User: How does this starting nanobody sit on its target, a DUF4296 domain-containing protein from Protochlamydia?

Target: MNRYRHVFFLIGCFLFLTSCGPKSLEDYKEEGKGITRSLIQELREIRNRDQLLASTSLLQKRFDQLVFVMIGAREFQYKYPNMESHELTLADHELSDKLRIELNRIYHIEGAKQIIEKCQEMALNRLDACEKKLSK

Starting nanobody: QVQLVESGGGVVQPGRSLRLSCAASGFSVSTYDMGWYRQAPGKQRELVAYIYGLFDSIRYADSVKGRFTISRDNSKNTMYLQMNSLKPEDTAVYYCARLNFGSDSAAYWGQGTQVTVSS

This is the structural model for those sequences.
């Protein structure tokens, strides 16, 4: 089984039965990037606690969307373990860095840690359950 | 509950390699953002390497880029730091951490493992 030393974007679970495997993983990776770009734009609009509180439903939706894609991709890779995932490109790392910058900024808002963690809670619990099942 | 246990530290000569392990319990290493930090005597704790759980991105401090590699083994629920071409300035206590989501701020820390690089 290939062990990846680099982080990669995950792709959703069943949108394309177009080929023998590799292209469907890449398609779900692109879907995850699209959701991430939307999340970054939405986070950029948050400058204070009131704006953060007003955005929680939207943020929860984005984290749920990302995890749905990630679960599908991880189940897909579990089913096809020899499929090689592309290494992250420079543009992929830049996208991830942009998300990290925005979230780090927001974490300095009073009370933001608890608010953001609440937005992610259901999504991360679903992903954690999937990872535990697939790691057995 | 959440626990992180580092191992693999030691005393080595410059130019040699070490692999640090961070065994996690109470959560899956692939779900959460995780990182390796280090603290040299008299210095502030600094981020060495970061792996973002939701987006699978990796970042290294400039001082270790090209020499250190962060990785995870989901079947063992363990994160690793492969440290090649070690230098005396890499001497520090190394900590693994579970980070706040999307951030390089740590929420949980391990106990630390000493790495000493001396001639």
């Amino acid at each position: 089984m290939n062990r990846y030393r680099h982080v990669f974007f995950l792709i959703g679970c069943f949108l394309f039965l177009t080929s023998c495997g590799p292209k469907s993983l890449e398609d779900y990776k692109e879907e995850g990037k699209g959701i991430t770009r939307s999340l970054i734009q939405e986070l950029r609009e948050i400058r204070n606690r009131d704006q953060l509180l007003a955005s929680t439903s939207l943020l929860q939706k984005r984290f749920d969307q990302l995890v749905f894609v990630m679960i599908g991709a991880r189940e897909f890779q579990y089913k096809y373990p020899n499929m090689e995932s592309h290494e992250l490109t420079l543009a992929d790392h830049e996208l991830s860095d942009k998300l990290r910058i925005e979230l780090n900024r927001i974490y300095h808002i009073e009370g933001a840690k608890q608010i953001i963690e609440k937005c992610q809670e259901m999504a991360l619990n679903r992903l954690d359950a999937c990872e535990k099942k697939l790691s057995k | 509950q959440v626990q992180l246990v580092e191992s693999g530290g030691g005393v080595v000569q410059p130019g040699r390699s070490l692999r640090l392990s961070c065994a996690a319990s109470g959560f899956s290493v692939s779900t959460y953002d995780m990182g390796w930090y280090r603290q040299a005597p008299g210095k502030q704790r600094e981020l060495v390497a970061y792996i973002y759980g939701l987006f699978d991105s990796i970042r290294y401090a400039d001082s270790v880029k090209g020499r250190f590699t962060i990785s995870r083994d989901n079947s063992k629920n363990t994160m690793y730091l492969q440290m090649n071409s070690l230098k005396p300035e890499d001497t520090a206590v190394y900590y693994c951490a579970r980070l706040n989501f999307g951030s390089d701020s740590a929420a949980y820390w391990g106990q630390g493992t000493q790495v000493t690089v001396s001639s």

Model: All the structures and outcomes here are computed, and none rests on a binding measurement. Numbering is sequential along each chain, not by an antibody scheme.

The three CDR loops meet a mostly helical surface. In CDR1, S30 hydrogen-bonds to target R74 and E131, and T31 rests on target L127 and D128. In CDR2, Y50, Y52, L54 and F55 lie against target R100, L99, M70 and T36, respectively. CDR3 sets F101 against target F63 and Q120, and S103 against target Y107. Framework R72 sits near the like charge of target R74.

User: What does the swap G53T do in the first trial?

Model: The modelled interaction gets much stronger, and this variant becomes the baseline, the best design so far, on which trials are built and judged. Both glycine and threonine at this CDR2 position only graze target M70 and R74, so direct contact explains little. Nearby, binder Y52 gains a hydrogen bond to target R100, while binder F55 leaves target T36. Replacing a flexible glycine may steady the loop.

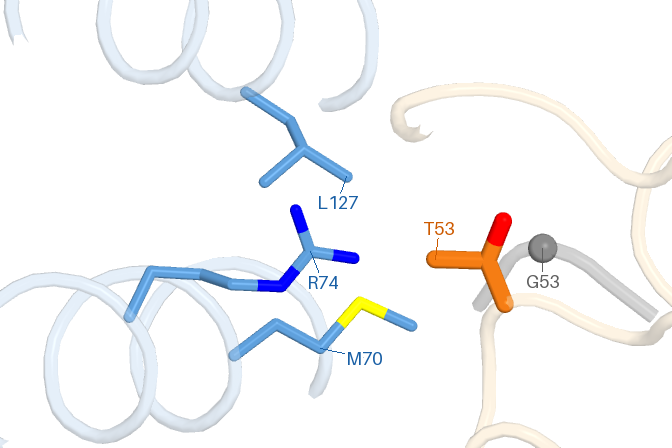
G53T is shown with the old residue in gray, the new side chain in orange and target M70, R74 and L127 in blue. Throughout, dashed lines are the polar contacts of just the one model drawn; only those that persist from model to model count as bonds in the text.

User: How does S57A fare, further along CDR2?

Model: Predicted binding is about the same, so the baseline stays. Serine's hydrogen bond to target H93 disappears, and alanine only brushes target L88 and S96. That bond appears dispensable.

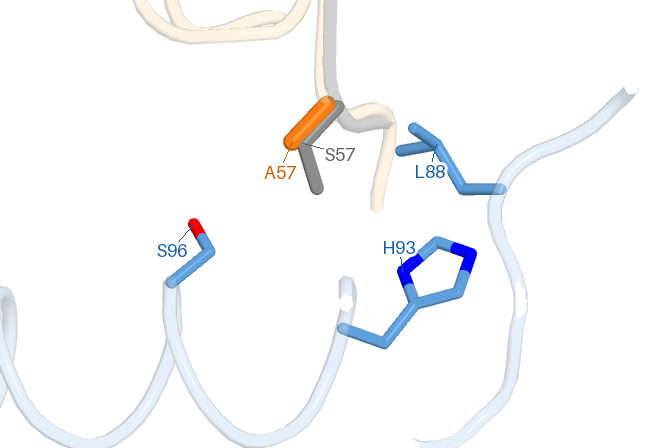
S57A is shown with target L88, H93 and S96.

User: What about D104R in CDR3?

Model: It is a far poorer predicted binder and is dropped. Aspartate forms a salt bridge with target R100, plus backbone and side-chain hydrogen bonds with target N104. The arginine variant cannot be placed reliably, though a long positive side chain beside target R100 would plausibly be repelled.

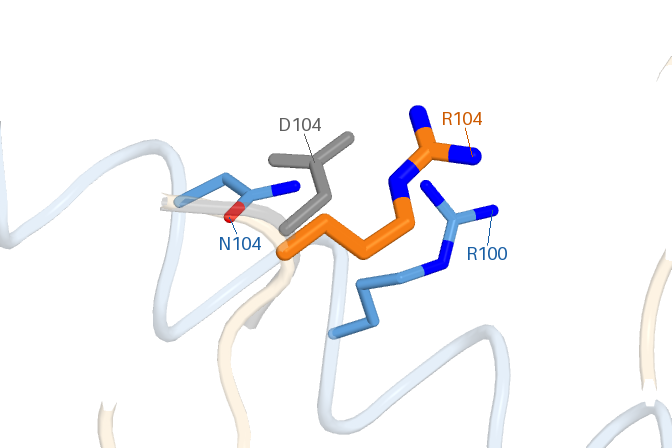
D104R is laid onto the earlier design's pose beside target R100 and N104.

User: What happens with T53Y and F55I together?

Model: The modelled interface deteriorates, and neither CDR2 swap is kept. Tyrosine lies against target M70 and makes a backbone hydrogen bond with target K29. Isoleucine touches target K33 and S96, where phenylalanine covers target G32, K33 and L95. The pose shifts, moving the hydrogen bonds of binder S28 and T31 off target D128 and toward target E131. Either swap could be responsible.

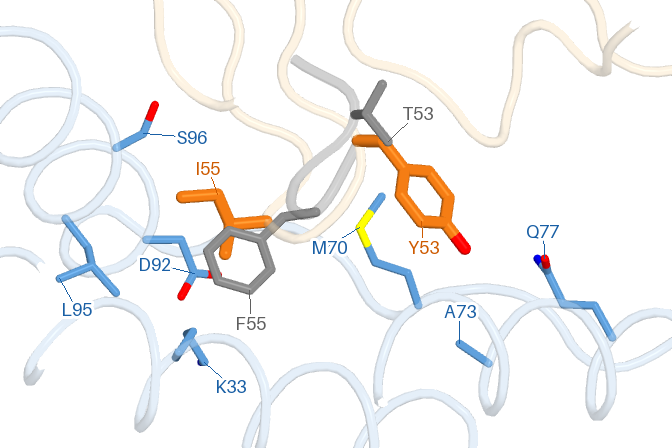
T53Y and F55I are shown among target residues including K33, M70, L95 and S96.

User: And T53A alone?

Model: The modelled interaction holds about level, and T53 stays. Alanine makes a backbone hydrogen bond with target R74, while binder Y52 loses its bond to target R100. Since alanine does about as well as threonine, the advantage over glycine probably comes from having a small side chain, with no need for a hydroxyl.

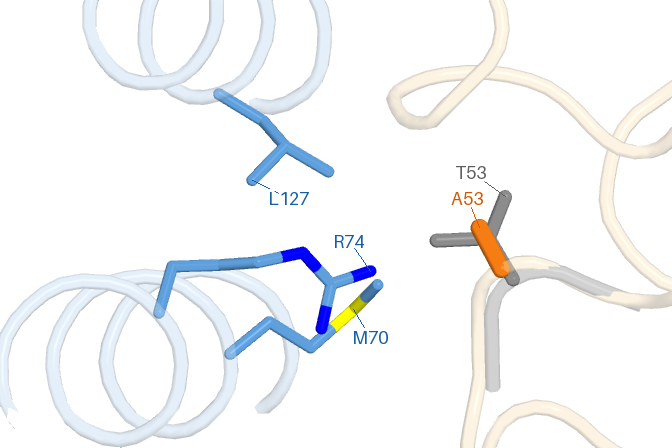
T53A is shown with target M70, R74 and L127.

User: In CDR1, what comes of S28G with Y32L?

Model: The pair is computed to be unfavorable and is set aside. Glycine keeps the backbone hydrogen bond to target D128 but loses serine's contact with target E131. Leucine, like tyrosine, rests on target L124. Binder S57 and R59 also let go of target H93, among other changes, and the cost cannot be assigned to one swap.

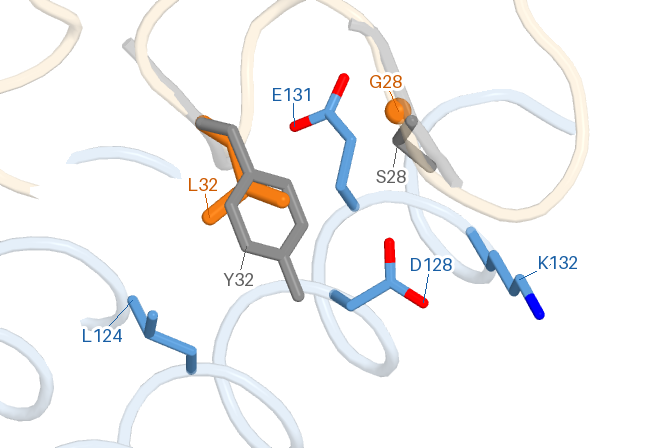
S28G and Y32L are shown with target L124, D128, E131 and K132.

User: How about Y50W with L54M in CDR2?

Model: Predicted binding hardly moves, leaving the baseline as it is. Tryptophan makes less contact with target R100 than tyrosine, while methionine settles against target T36 and L66, which leucine only skims. The effects may cancel, or both may be small.

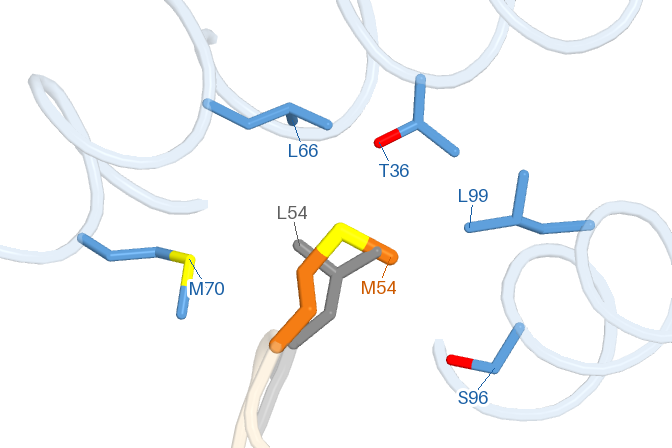
L54M is shown with target T36, L66, M70, S96 and L99.

User: What does D104H do?

Model: The modelled interaction gets weaker, so D104 stays. Histidine leans on target R100 but makes neither the salt bridge nor the hydrogen bonds to target N104. A new contact between binder F101 and target L99 does not make up the difference. Aspartate's short, acidic side chain seems better matched to this polar patch.

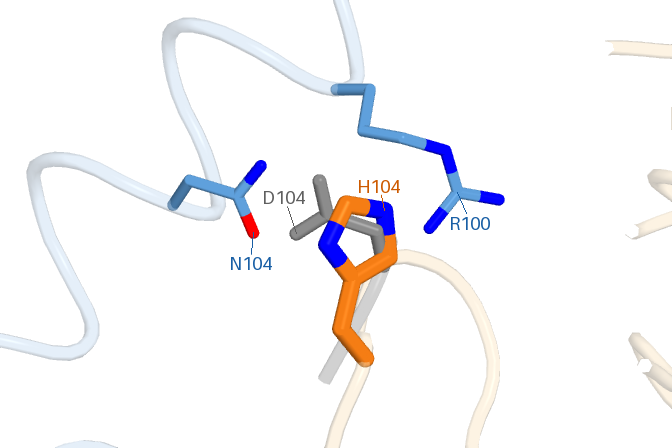
D104H is shown beside target R100 and N104.

User: What about S28Y together with L54Y?

Model: This is a poorer predicted binder, and it is not carried forward. In CDR1, Y28 lies against target E131 and K132 but loses the backbone hydrogen bond to target D128. In CDR2, Y54 contacts target T36, L66 and M70 more fully than leucine and hydrogen-bonds to that threonine. Binder S30 gains a bond to target E131, and binder S57 loses its bond to target H93. Extra contact is no guarantee of a gain, and neither swap is isolated here.

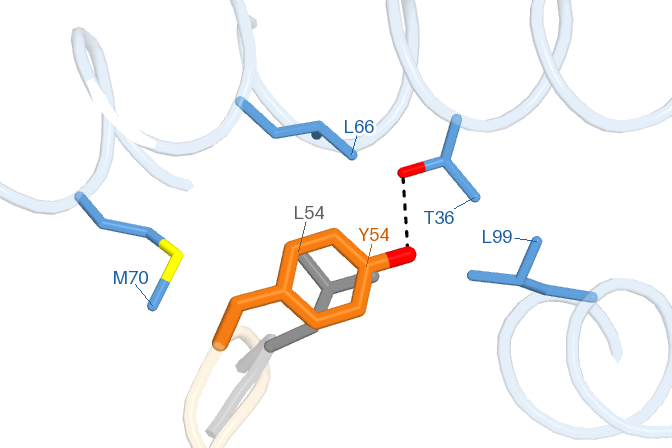
L54Y is shown with target T36, L66, M70 and L99.

User: How does G102D turn out in CDR3?

Model: The modelled interface deteriorates, so glycine remains. It sits lightly against target L99, R100 and L103, and aspartate gains no salt bridge despite being near that arginine. The pose shifts, and binder S28 and T31 lose their hydrogen bonds to target D128, although binder Y32 gains one. There may be too little room for aspartate here.

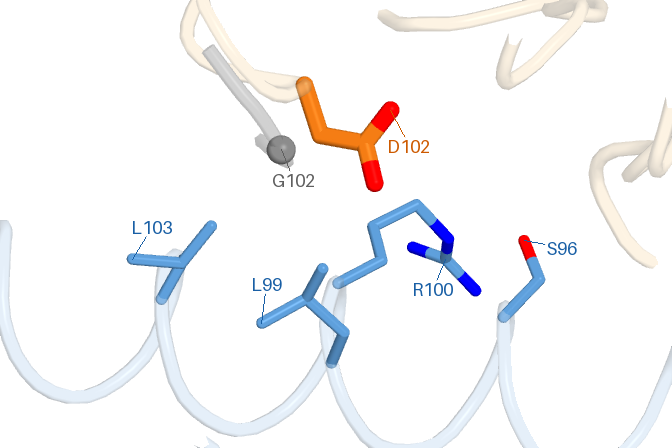
G102D is shown with target S96, L99, R100 and L103.

User: And Y50F?

Model: The modelled interface improves, and F50 joins the baseline. Both rings rest on target R100, so this CDR2 swap removes the hydroxyl while preserving the aromatic contact. Binder D104 actually loses its salt bridge to that arginine, and the contacts do not explain the gain.

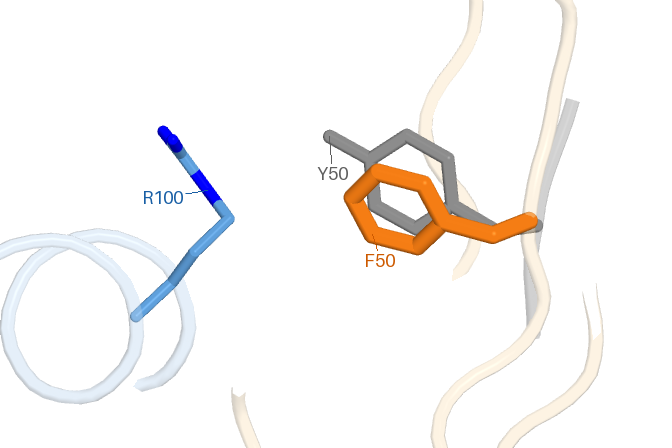
Y50F is shown against target R100.

User: What is the effect of D56N, in the same loop?

Model: It is computed to be about neutral and is not kept. Aspartate grazes target R74 and L88, and asparagine only the leucine. Binder S57 gains a hydrogen bond to target S96, while binder L54 slips off target L66. The charge at binder position 56 seems to matter little.

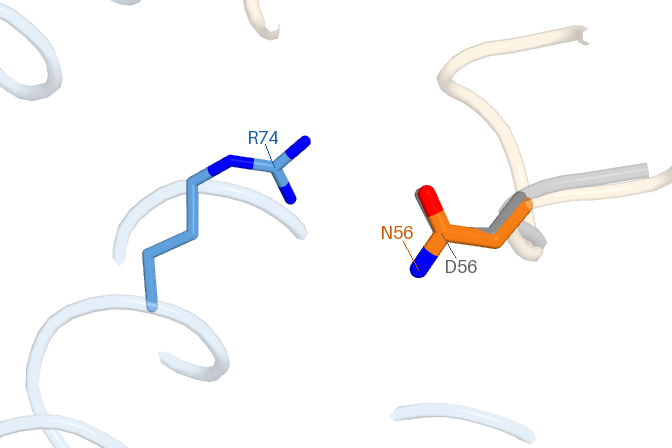
D56N is shown near target R74.

User: What about its neighbor, with F55P?

Model: The modelled interaction gets much weaker, and F55 stays. Its ring spreads across target K29, G32, K33 and L95, whereas proline reaches only target S96. Losing that broad contact is a likely cause, and proline's constrained backbone may also distort the loop.

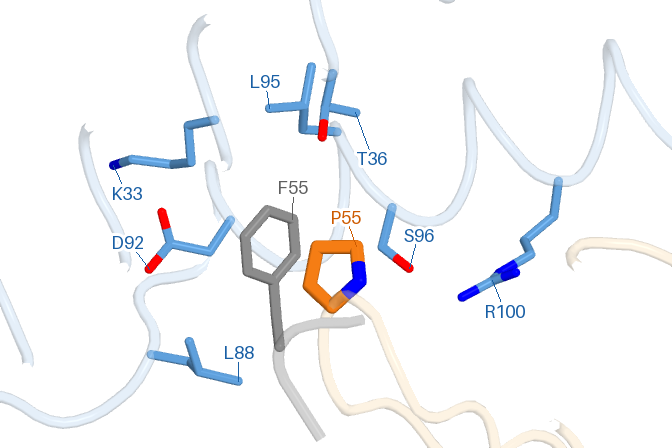
F55P is shown among target residues including K33, T36, L95 and S96.

User: How do Y52S and S105E fare together?

Model: They give a better predicted binder, and both enter the baseline. In CDR2, serine retains only a light touch on target R100, where tyrosine lies against it. In CDR3, glutamate keeps the contact with target Y107 and lies along target K113, replacing serine's hydrogen bond. Binder D33 gains a salt bridge to target R100, and binder R59 no longer sits near that like charge. Binder N100 also gains a hydrogen bond to target E117. Better charge pairing around the target arginine may help, but neither swap can take the credit alone.

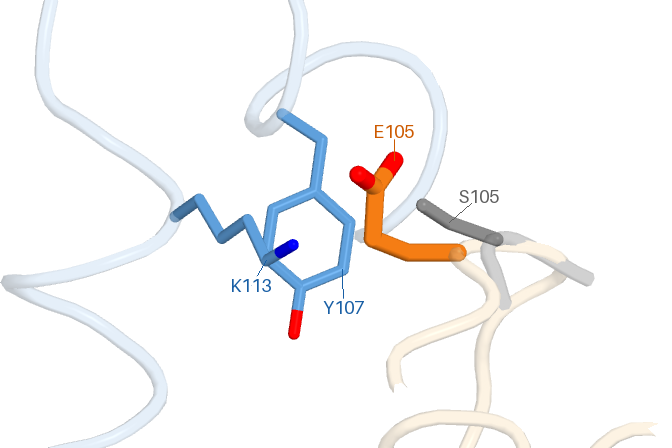
S105E is shown with target Y107 and K113.

User: What happens with I58T and D104G?

Model: The combination is computed to be strongly unfavorable and is dropped. At CDR2 position 58, either residue just brushes target H93. Glycine in CDR3 gives up aspartate's hydrogen bonds to target N104 and its salt bridge to target R100, which is present again in this baseline. Binder D33 loses its bridge to that arginine too. The other swaps at binder position 104 make D104G the likelier cause, though this trial does not isolate it.

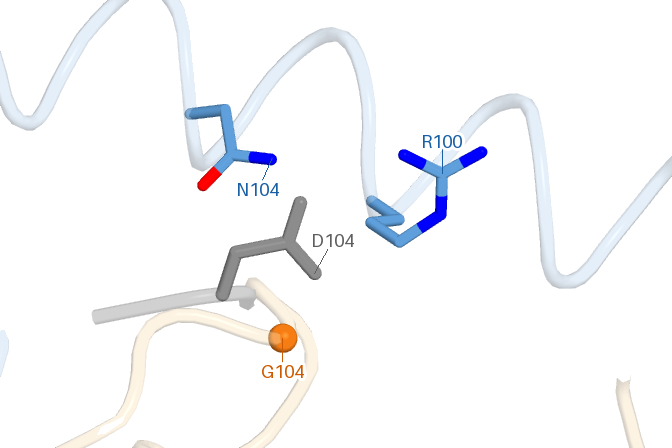
D104G is shown beside target R100 and N104.

User: And S30G with F101V?

Model: The modelled interface deteriorates sharply, so the baseline stands. In CDR3, F101 nestles among target F63, L66, M70 and L124, while valine reaches only the last of these. In CDR1, glycine trades serine's contact with target E131 for a backbone hydrogen bond to target R74. Uncovering the hydrophobic patch is a plausible explanation, but S30G may contribute.

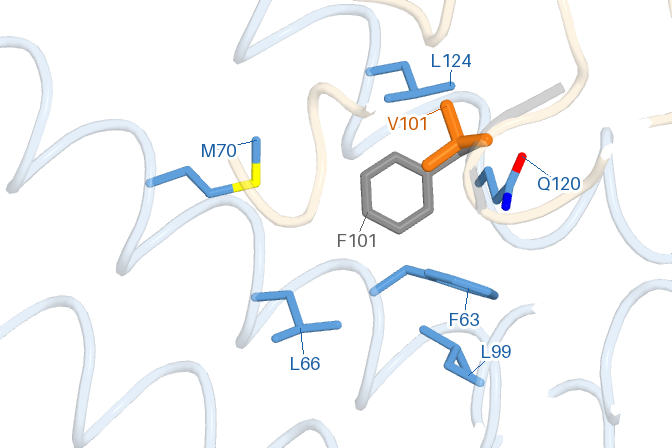
F101V is shown with target F63, L66, M70, L99, Q120 and L124.

User: What does Y32S do?

Model: The modelled interaction gets weaker, and tyrosine is retained. Its ring in CDR1 covers target L124, whereas serine finds no stable contact. Binder T53 also leaves target M70. Binder S28 and S30 gain hydrogen bonds to target D128 and E131, but these apparently cannot replace the nonpolar contact.

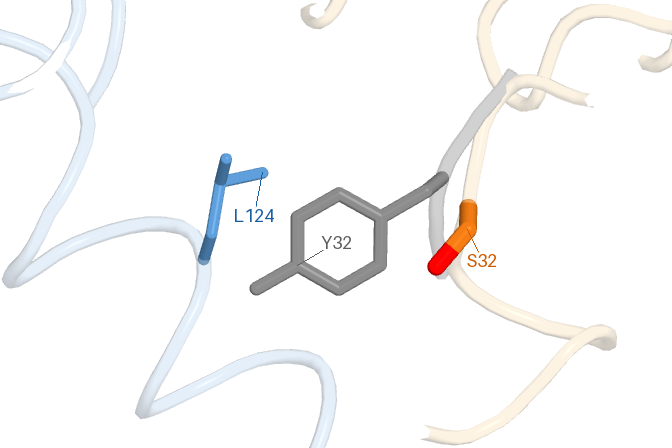
Y32S is shown near target L124.

User: What about N100S with E105D in CDR3?

Model: Predicted binding is essentially unchanged, and neither swap is adopted. Serine gives up asparagine's hydrogen bond to target E117 and touches target Y107 instead. Aspartate keeps glutamate's contacts and adds a salt bridge to target K113, but sits near the like charge of target E117. Gains and losses may balance.

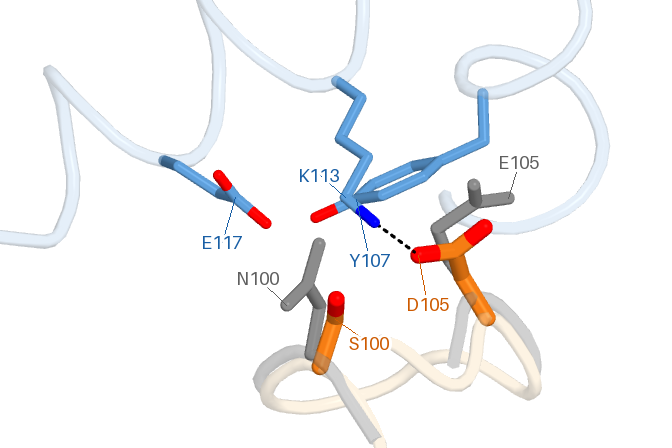
N100S and E105D are shown with target Y107, K113 and E117.

User: Which design ranks best overall?

Model: The one carrying Y50F, Y52S, G53T and S105E. It is a far better predicted binder than the start, and its interface is modelled with confidence.

Its sequence: QVQLVESGGGVVQPGRSLRLSCAASGFSVSTYDMGWYRQAPGKQRELVAFISTLFDSIRYADSVKGRFTISRDNSKNTMYLQMNSLKPEDTAVYYCARLNFGSDEAAYWGQGTQVTVSS

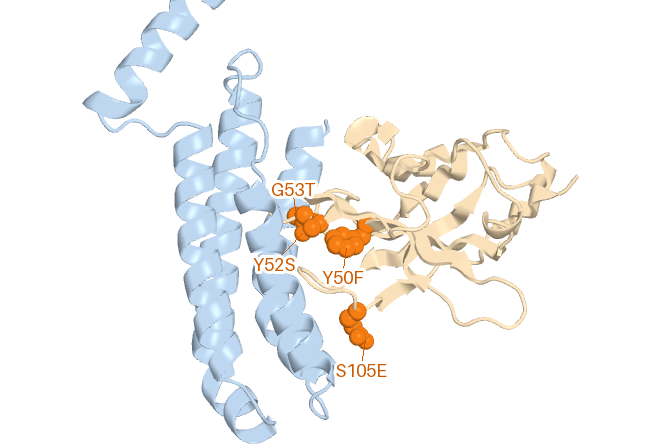
The whole final complex is shown with the target in pale blue, the binder in pale orange and the side chains that differ from the start as orange spheres.

User: What does this target want from a binder?

Model: The predictions favor aromatic rings across all three loops: binder F101 on the hydrophobic patch of target F63, L66, M70 and L124, binder F55 across target G32, K33 and L95, and binder Y32 on target L124. Around target R100, they favor phenylalanine at binder position 50 and acidic partners, namely binder D33 and especially D104, which also hydrogen-bonds to target N104. Binder position 53 does best with a small side chain, threonine or alanine, and binder S52 and E105 are favored as a pair. Binder S28 and T31 hold target D128 through hydrogen bonds, while binder positions 56 and 57 tolerate the modest swaps tried.

The predictions argue against replacing binder D104, particularly with arginine, and against glycine at binder position 53, proline at 55, aspartate at 102 or serine at 32. Shrinking binder F101 or putting tyrosine at binder position 28, 53 or 54 also looks risky, although that evidence comes only from paired swaps.